Designing a minibinder for a PIN family toxin

The target is the PIN family toxin component of a toxin-antitoxin system from Sphingomonadales, and the sequence shown may be one domain of the protein. The binder is a 64-residue helical minibinder. All structures and binding effects described here come from computation, and none has been measured in a laboratory.

Target sequence: MNAPLRLVLDTNVVLSALLWEGRPAELLDLGATDRVRLFTSERLVAELEQSLAKPRLASRLKAVGLTPQQHGANYASLASIVATAPLPEPVSRDSDDDHVLACALAASADAVITGDEDLLVLGAFRGIAMLRVAECLAVIAALTEPRE

Starting binder sequence: DEELEFFLNALRLFLRVFEKQAREFLKENPDAGEEAIRDFLAPFYEQAKDFLEALERLLARRAQ

The two are predicted to dock like this:
């Protein structure tokens, strides 16, 4: 059996998994059943919390009654938190995205899962692939297909 | 609608955390006693109550 892929999910991927049914939520299911290993950082969890606290989501938050911090803690419990260090120099076109790469490096991730063009344009960073959600799911499916 | 969909997705995340941690707890504590089991379950009980209260509110609004 192959070791599960080690993945870092961009904040918008995690947010999409919480807001809608679909492929991003499928990645969380795979993490829950150890089909992949999910990694995150304190900064990524804080970004998720800030995104959930935005006024456009207020009625949804109120309906559930959990705080953004409680949602963030649930995600952090599903994933593994790694301590990160700043990259020695800027890498992505938007330096605000470098903390995602720092998390992936600290986690020894196989891939960063993102829809952000500034990350996708890199293709790879230090052997860490930049993948869209659909691409990641296709890789996982290919690795787990039964051999006949 | 958006509120129900978010509720269901938040509940799904909670259940996935519980599934993963329960599996780990059983693997690491095959002979766990009553107190250890209770301590493990306590935070999940508290959050499950929050979800049940939220569901009650959502159903009450739809029963108008």
């Amino acid at each position: 059996m192959n070791a599960p892929l080690r993945l870092v999910l961009d904040t918008n991927v995690v947010l999409s998994a919480l807001l809608w049914e679909g492929r991003p939520a499928e990645l969380l299911d795979l993490g829950a059943t150890d089909r992949v290993r999910l990694f995150t950082s304190e900064r990524l969890v804080a970004e998720l919390e800030q995104s959930l606290a935005k006024p456009r989501l207020a009625s949804r938050l109120k309906a559930v009654g959990l705080t953004p911090q409680q949602h963030g803690a649930n995600y952090a419990s599903l994933a593994s938190i790694v301590a990160t260090a700043p990259l020695p120099e800027p890498v992505s076109r938007d330096s605000d995205d470098d903390h995602v790469l720092a998390c992936a490096l600290a986690a020894s991730a196989d891939a960063v899962i993102t829809g952000d063009e500034d990350l996708l344009v890199l293709g790879a960073f230090r052997g860490i692939a930049m993948l869209r959600v659909a691409e990641c799911l296709a890789v996982i499916a290919a690795l787990t297909e039964p051999r006949e | 609608d958006e509120e129900l969909e978010f509720f269901l997705n938040a509940l799904r995340l909670f259940l996935r955390v519980f599934e993963k941690q329960a599996r780990e707890f059983l693997k690491e504590n095959p002979d766990a006693g009553e107190e250890a089991i209770r301590d493990f379950l306590a935070p999940f009980y508290e959050q499950a109550k929050d979800f049940l209260e939220a569901l009650e509110r959502l159903l009450a609004r739809r029963a108008q």

The site is mostly helical. It includes a nonpolar patch around the target's Leu18, Leu19, Leu52, Leu61 and Val64, a stretch running from Asn74 to Leu78, and an acidic edge with Asp29 and Asp34. The binder lays its first helix across this surface, while its second helix meets the target near Val64 and Leu66. Each candidate is compared with the template, meaning the best design so far.

1. Lys20, in the binder's first helix, forms a salt bridge with the target's Asp34. What does Lys20Phe do? Prediction: The candidate is predicted to bind far worse, and the starting design remains the template. No reliable bound arrangement emerges. A likely reason is that phenylalanine removes the positive charge paired with Asp34 and puts a bulky ring beside that acid.

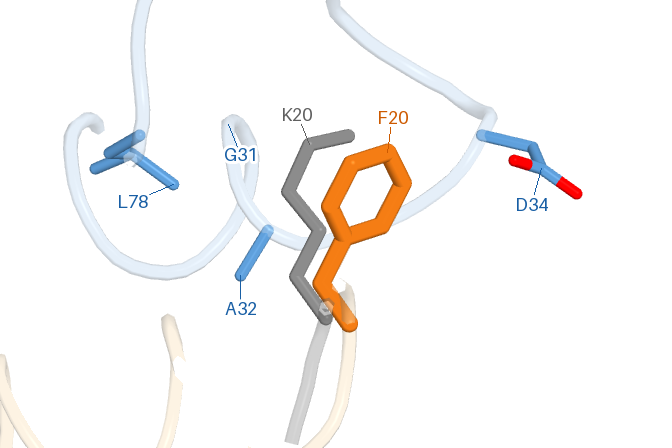
Lys20Phe near the target's Gly31, Ala32, Asp34 and Leu78, with the old side chain in gray, the new one in orange and target residues in blue. Here and below, any dashes link polar atoms that lie close in one sampled model; a bond that most other predictions lack is treated as absent in the text.

2. Glu24, a turn further along the first helix, has no lasting contact with the target. How does Glu24Leu compare? Prediction: Binding is expected to stay about the same, and the change is not kept. Leucine finds no steady partner either. Elsewhere, the binder's Lys20 gains a backbone hydrogen bond to the target and Arg23 loses one, among other shifts. Position 24 probably lies too far from the target for a nonpolar side chain to add much.

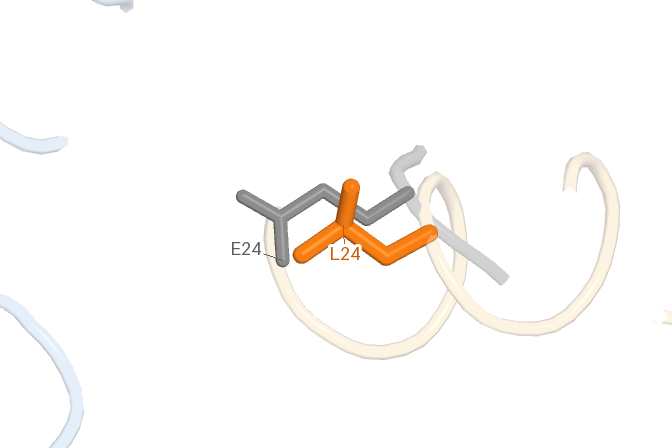
Glu24Leu, with no target residue near enough to be drawn.

3. Ala54, in the binder's second helix, rests against the target's Val64. What follows from Ala54Asn? Prediction: This change is expected to hurt greatly and is dropped. Asparagine still touches Val64 and adds a hydrogen bond to its backbone, but the first helix loses contacts with the target's Glu21, Ser59 and Tyr75 while gaining others. The larger, polar side chain may fit this close approach poorly and shift the whole binder.

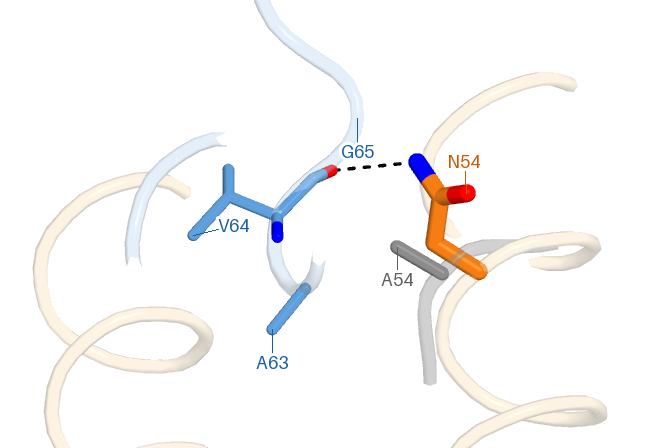
Ala54Asn beside the target's Ala63, Val64 and Gly65.

4. Near the start of the first helix, Glu3 lies against the target's Ser59, Arg60 and Ala63. What is the effect of Glu3Gln? Prediction: Much weaker binding is predicted, so Glu3 stays. Glutamine retains only the Ala63 contact, and the binder's Phe51 also loses touch with the target's Val64. Because the two side chains are similar in size, the missing negative charge near Arg60 is the likely cause, even though Glu3 shows no salt bridge.

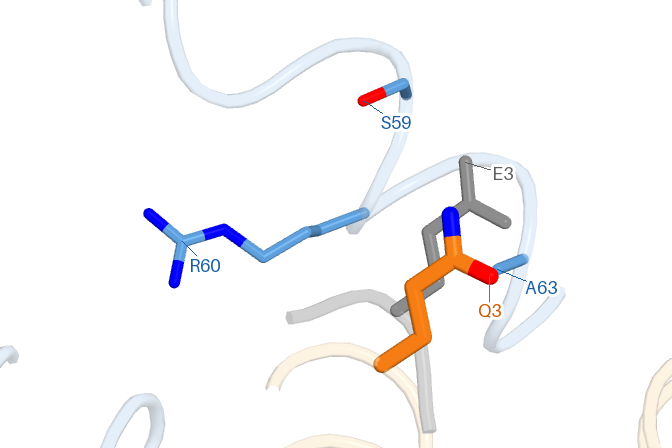
Glu3Gln with the target's Ser59, Arg60 and Ala63.

5. Arg16, midway along the first helix, contacts the target's Asp29 and Ala32 and forms a salt bridge with Asp29. How does Arg16Ala fare? Prediction: It is predicted to bind far worse and is set aside. The model cannot place this binder with confidence. Alanine has neither the reach nor the charge of arginine, so it presumably gives up both the packing and the ion pair.

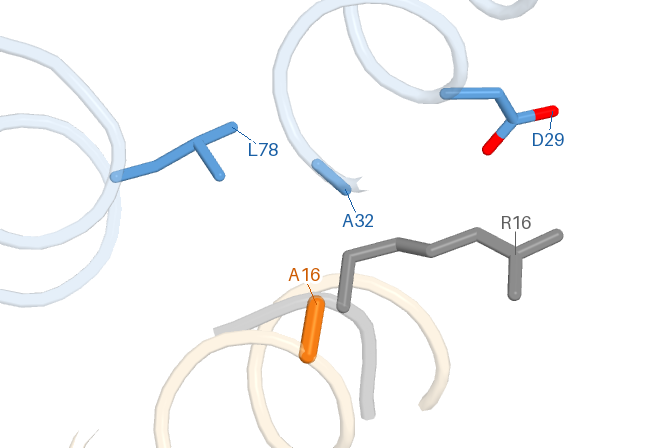
Arg16Ala near the target's Asp29, Ala32 and Leu78.

6. Glu19, also in the first helix, only grazes the target's Thr33. What happens with Glu19Ser? Prediction: The candidate is predicted to bind better and becomes the template. Serine has no steady target contact, but the binder's Arg16 now reaches the target's Leu78, Lys20 meets Ala32, and Asn9 hydrogen bonds to the backbone of Leu19. The benefit seems indirect: removing a long, negative side chain near the target's acidic edge may let the helix settle more closely.

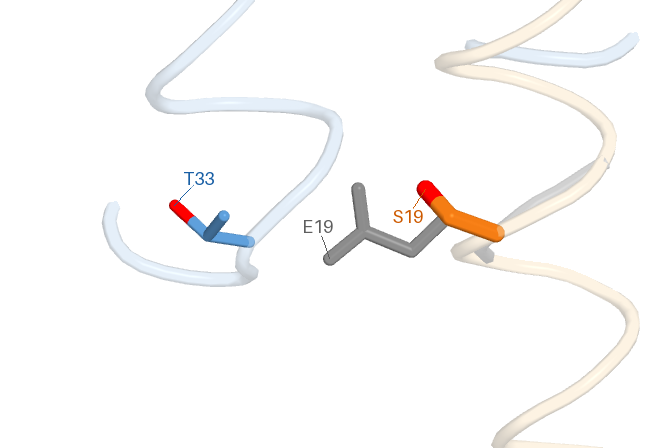
Glu19Ser next to the target's Thr33.

7. The binder's Leu13 sits in the middle of the first helix, against the target's Leu18, Asn74, Tyr75 and Leu78. What does Leu13His do? Prediction: A large loss of binding is expected, and leucine is retained. Histidine touches the target's Leu18, His71 and Asn74 but misses Tyr75 and Leu78. The binder's Glu3 also comes away from the target. A flat, polar ring probably suits this largely nonpolar spot less well than leucine does.

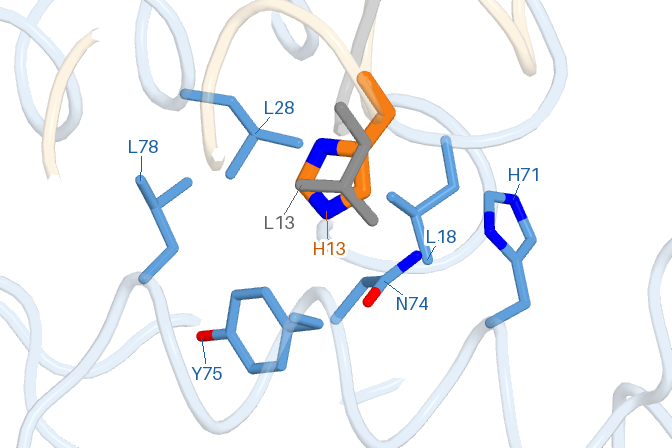
Leu13His among the target's Leu18, Leu28, His71, Asn74, Tyr75 and Leu78.

8. Phe6, in the first helix, fits among the target's Leu18, Leu19, Leu52, Arg60, Leu61, Val64 and His71. How does Phe6Ala compare? Prediction: The change is expected to hurt badly, so the template stands. No dependable complex is found. These target residues line a mostly nonpolar pocket, and replacing the ring with a methyl group would leave much of it empty.

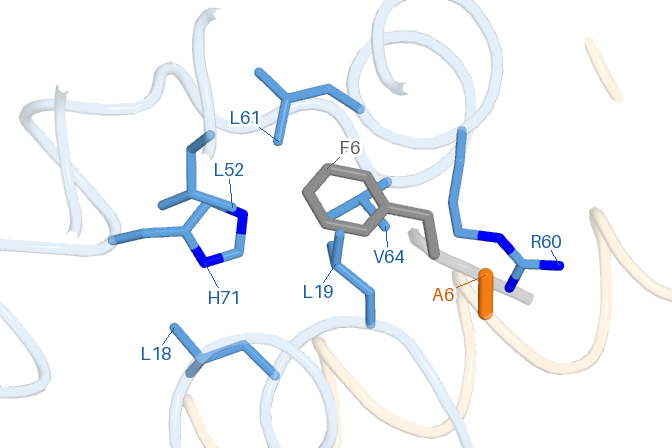
Phe6Ala among the target's Leu18, Leu19, Leu52, Arg60, Leu61, Val64 and His71.

9. In the template carrying Ser19, the binder's Lys20 touches the target's Ala32 as well as pairing with Asp34. What does Lys20Phe do in this setting? Prediction: Again the candidate is predicted to bind far worse and is discarded. Its position on the target is uncertain. A ring could in principle lie against Ala32, but that apparently cannot replace the charge pairing.

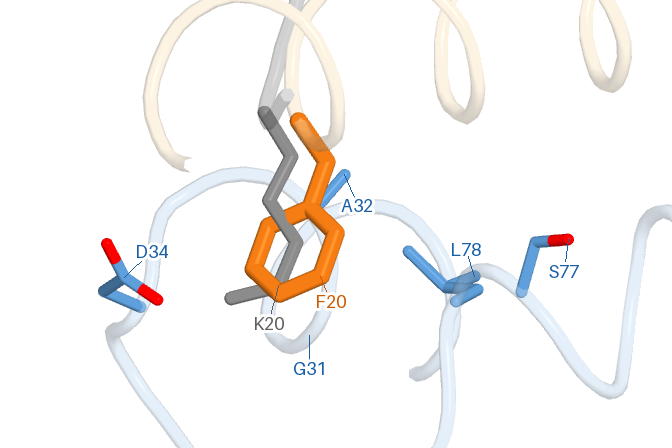
Lys20Phe near the target's Gly31, Ala32, Asp34, Ser77 and Leu78.

10. Glu5, early in the first helix, lies against the target's loop residue Trp20. What follows from Glu5Arg? Prediction: This change is expected to help, and Arg5 joins Ser19 in the template. Arginine keeps the Trp20 contact and adds no new one, so the contacts alone do not explain the gain. Plausibly, a positive charge suits the neighboring target residue Glu21 better than a negative one, and arginine can also interact favorably with a tryptophan ring.

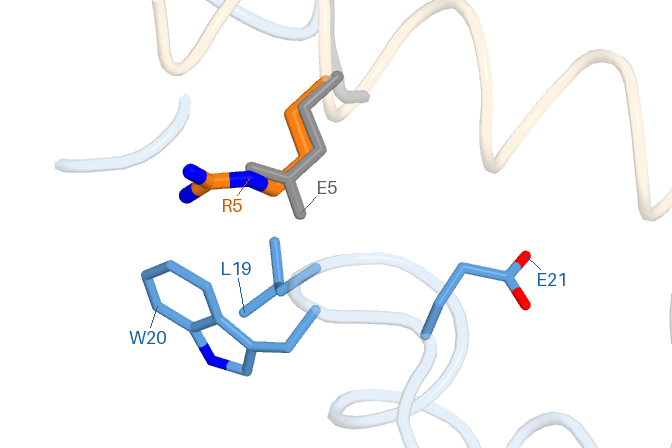
Glu5Arg beside the target's Leu19, Trp20 and Glu21.

11. With Arg5 beside it, the binder's Phe6 still occupies the pocket between the target's Leu18, Leu61 and their neighbors. How does Phe6Ala fare now? Prediction: Far weaker binding is predicted, and Phe6 stays. Once more the binder has no reliable placement, which suggests that Arg5 cannot compensate for a vacated pocket.

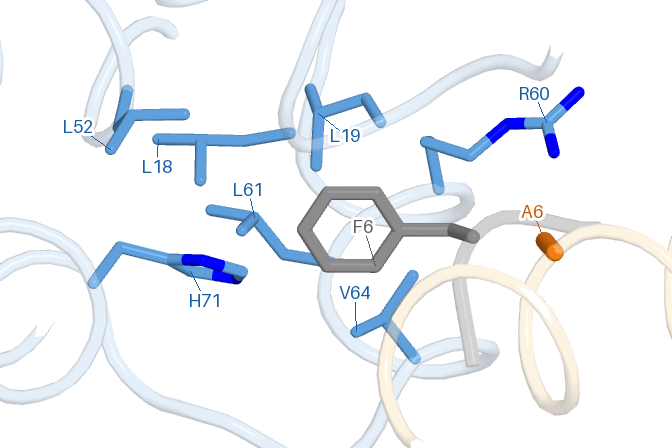
Phe6Ala with the target's Leu18, Leu19, Leu52, Arg60, Leu61, Val64 and His71.

12. The binder's Leu13 now contacts the target's Leu18, Asn74 and Tyr75. What is the effect of Leu13Phe? Prediction: The candidate is predicted to bind much worse and is not adopted. Phenylalanine keeps Leu18 but trades Asn74 and Tyr75 for the target's Leu28 and Leu78. Although some contacts appear elsewhere, the binder's Glu2 and Glu3 both lose the target's Arg60. Since a polar ring and a nonpolar ring each fare poorly here, shape probably matters: a rigid ring may tilt the helix where leucine lets it lie flat.

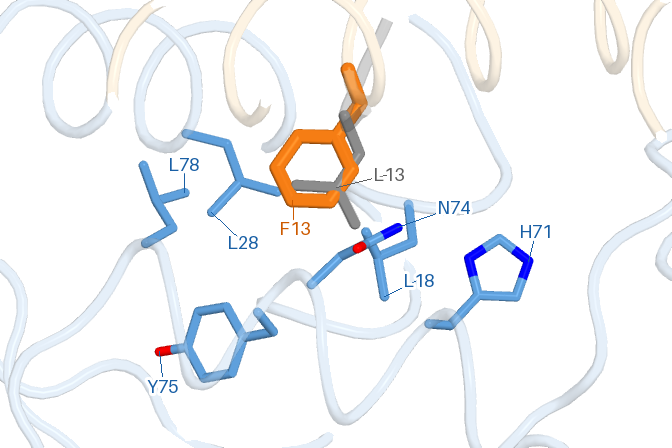
Leu13Phe among the target's Leu18, Leu28, His71, Asn74, Tyr75 and Leu78.

13. Asp50, in the second helix, makes only glancing contact with the target's Val64, Leu66 and Gln70. What happens with Asp50Ile? Prediction: Stronger binding is predicted, and Ile50 is carried forward with Arg5 and Ser19. Isoleucine settles against the target's Gly65 and Leu66. In the first helix, Asn9 gains contact with the target's Ala17, and Ala10 with Val64. A nonpolar side chain likely covers this uncharged loop better than aspartate, which is costly to remove from water.

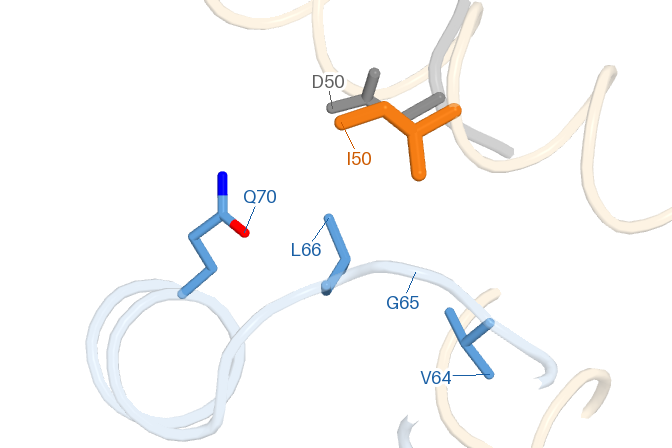
Asp50Ile near the target's Val64, Gly65, Leu66 and Gln70.

14. Val17, in the first helix, nestles against the target's Asn74, Ser77 and Leu78. How does Val17Ile compare? Prediction: The change is expected to hurt greatly, so valine remains. Isoleucine keeps Asn74 and Leu78 but loses Ser77. The binder's Gln21 gains a hydrogen bond to the Ser77 backbone, while at the other end Glu2 and Glu3 lose the target's Arg60. The space seems tight enough that one extra carbon levers the helix out of position.

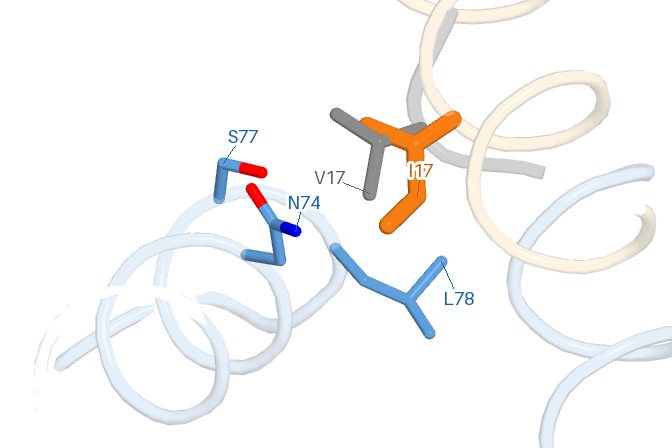
Val17Ile against the target's Asn74, Ser77 and Leu78.

15. Phe51, in the second helix, covers the target's Val64 and Leu66. What does Phe51Met do? Prediction: This candidate is predicted to bind worse, and the template is unchanged. Methionine touches the same residues, and the binder's Leu58 reaches the target's Ala63. However, the binder's Asn9 loses its hold on the target's Ala17, and Val17 loses Leu78. The broad, rigid ring may support the arrangement of the two helices better than a flexible chain does.

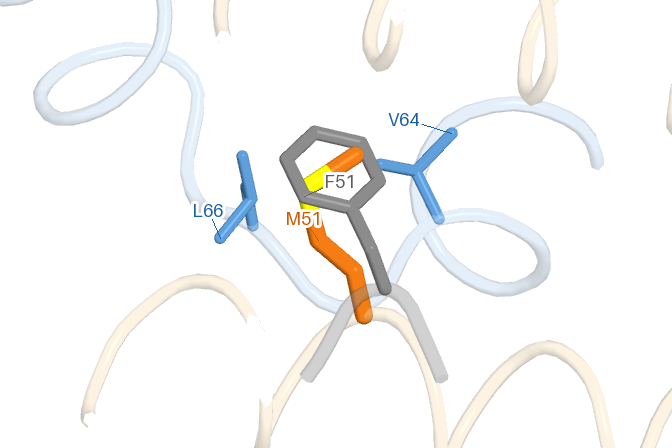
Phe51Met beside the target's Val64 and Leu66.

16. Asn9, in the first helix, touches the target's Ala17 and Leu18 and hydrogen bonds to the backbone of Ala17, Leu18 and Trp20. What follows from Asn9Asp? Prediction: Binding is expected to be far weaker, and Asn9 is kept. Aspartate still touches Leu18, but the hydrogen bonds disappear, and the binder's Arg16 loses packing against the target's Asp29 and Leu78. Asparagine can donate hydrogen bonds to backbone carbonyls, whereas charged aspartate cannot, which probably explains why so similar a shape is not enough.

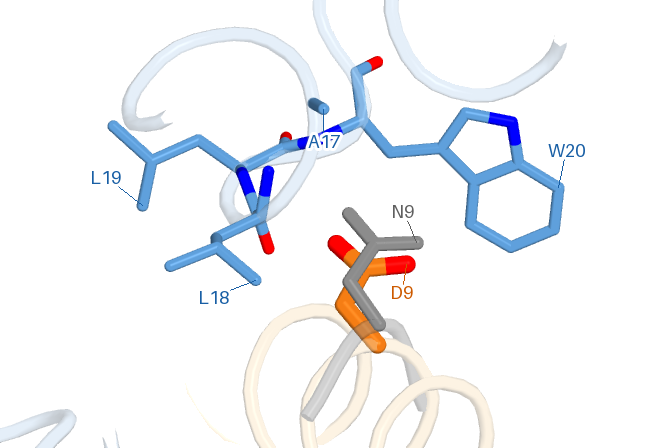
Asn9Asp near the target's Ala17, Leu18, Leu19 and Trp20.

17. The binder's Phe6 remains enclosed by the target's Leu18, Leu19, Leu52, Arg60, Leu61, Val64 and His71. How does Phe6Lys fare? Prediction: The change is expected to hurt severely and is dropped. The model settles on no trustworthy complex. Lysine is long, but it lacks the ring's breadth and would bring a positive charge into a greasy pocket bordered by Arg60.

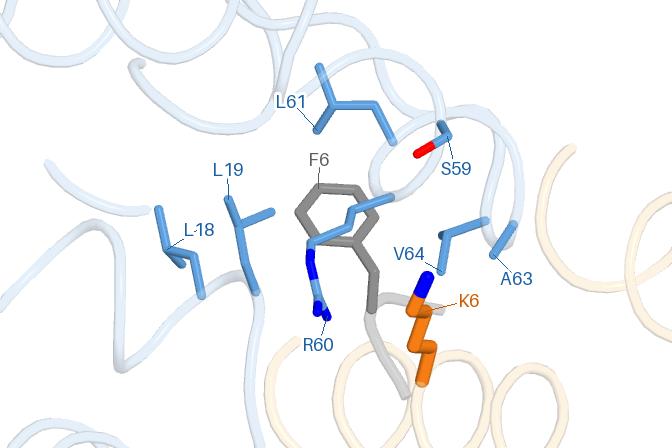
Phe6Lys near the target's Leu18, Leu19, Ser59, Arg60, Leu61, Ala63 and Val64.

18. The template now carries Arg5, Ser19 and Ile50, with Phe6 in the same target pocket. What is the effect of Phe6Ala in this background? Prediction: It is predicted to bind far worse, so phenylalanine stays. A complex is modelled this time, but alanine only skims the target's Arg60, Ala63 and Val64. The binder's Arg5 gains a salt bridge with the target's Glu21, while Glu2 and Glu3 lose Arg60. Contacts elsewhere apparently cannot make up for the missing ring.

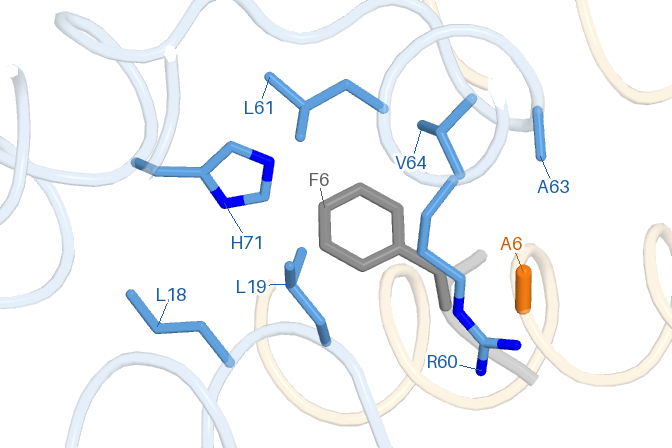
Phe6Ala near the target's Leu18, Leu19, Arg60, Leu61, Ala63, Val64 and His71.

19. Arg57, late in the second helix, brushes the target's Lys62, Ala63 and Val64. What happens with Arg57Met? Prediction: Binding is expected to be essentially unchanged, and the template keeps arginine. Methionine makes no lasting target contact. This position probably lies too far out on the rim for either side chain to contribute much.

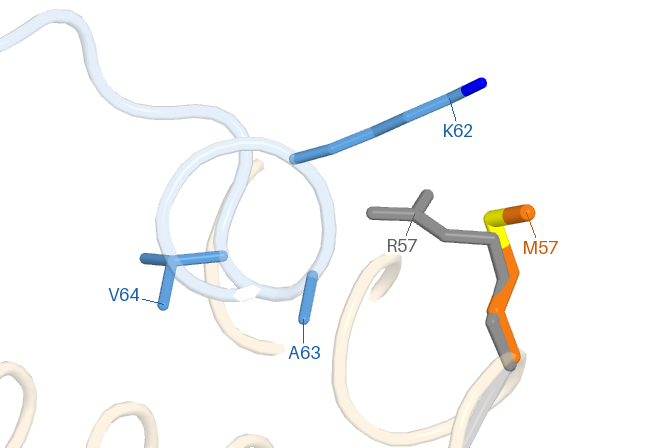
Arg57Met near the target's Lys62, Ala63 and Val64.

The best design overall is candidate 13, which carries Glu5Arg/Glu19Ser/Asp50Ile. It is predicted to bind far better than the starting design, and its interface is modelled with confidence.

Final binder sequence: DEELRFFLNALRLFLRVFSKQAREFLKENPDAGEEAIRDFLAPFYEQAKIFLEALERLLARRAQ

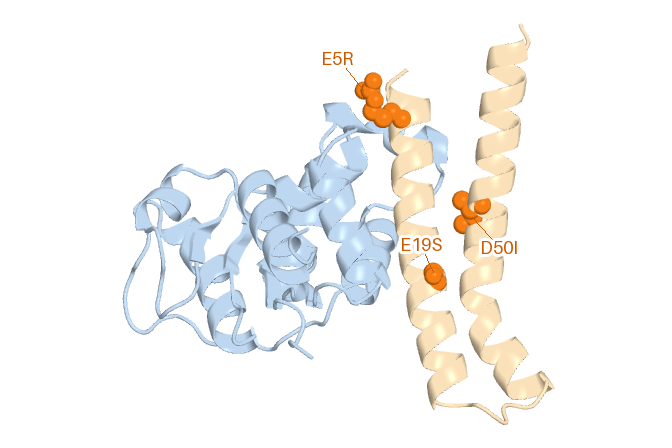
The whole final complex, with the target in pale blue, the binder in pale orange and the side chains that differ from the start as orange spheres.

The predictions favor a binder whose first helix carries most of the interface. It needs a large nonpolar side chain at position 6, where phenylalanine fills the pocket around the target's Leu18 and Leu61. Asparagine at 9 supplies hydrogen bonds to the target's backbone, while leucine at 13 and valine at 17 fit closely near the target's Asn74. Charges are favored where they complement the target: Glu3 near its Arg60, Arg5 near its Trp20 and Glu21, and Arg16 and Lys20 facing its Asp29 and Asp34. The binder's Glu2, Arg12 and Arg23 also form modelled salt bridges, though no candidate changes them.

On the second helix, the predictions favor nonpolar cover for the target's Val64 to Leu66 stretch, with isoleucine at 50, phenylalanine at 51 and a small alanine at 54. They disfavor emptying or charging the position 6 pocket, putting rings at 13, adding bulk at 17 or 54, and removing the charges at 3, 16 or 20. Acidic side chains at 5, 9, 19 and 50 are also best avoided, while the nonpolar replacements tried at 24 and 57 make little predicted difference.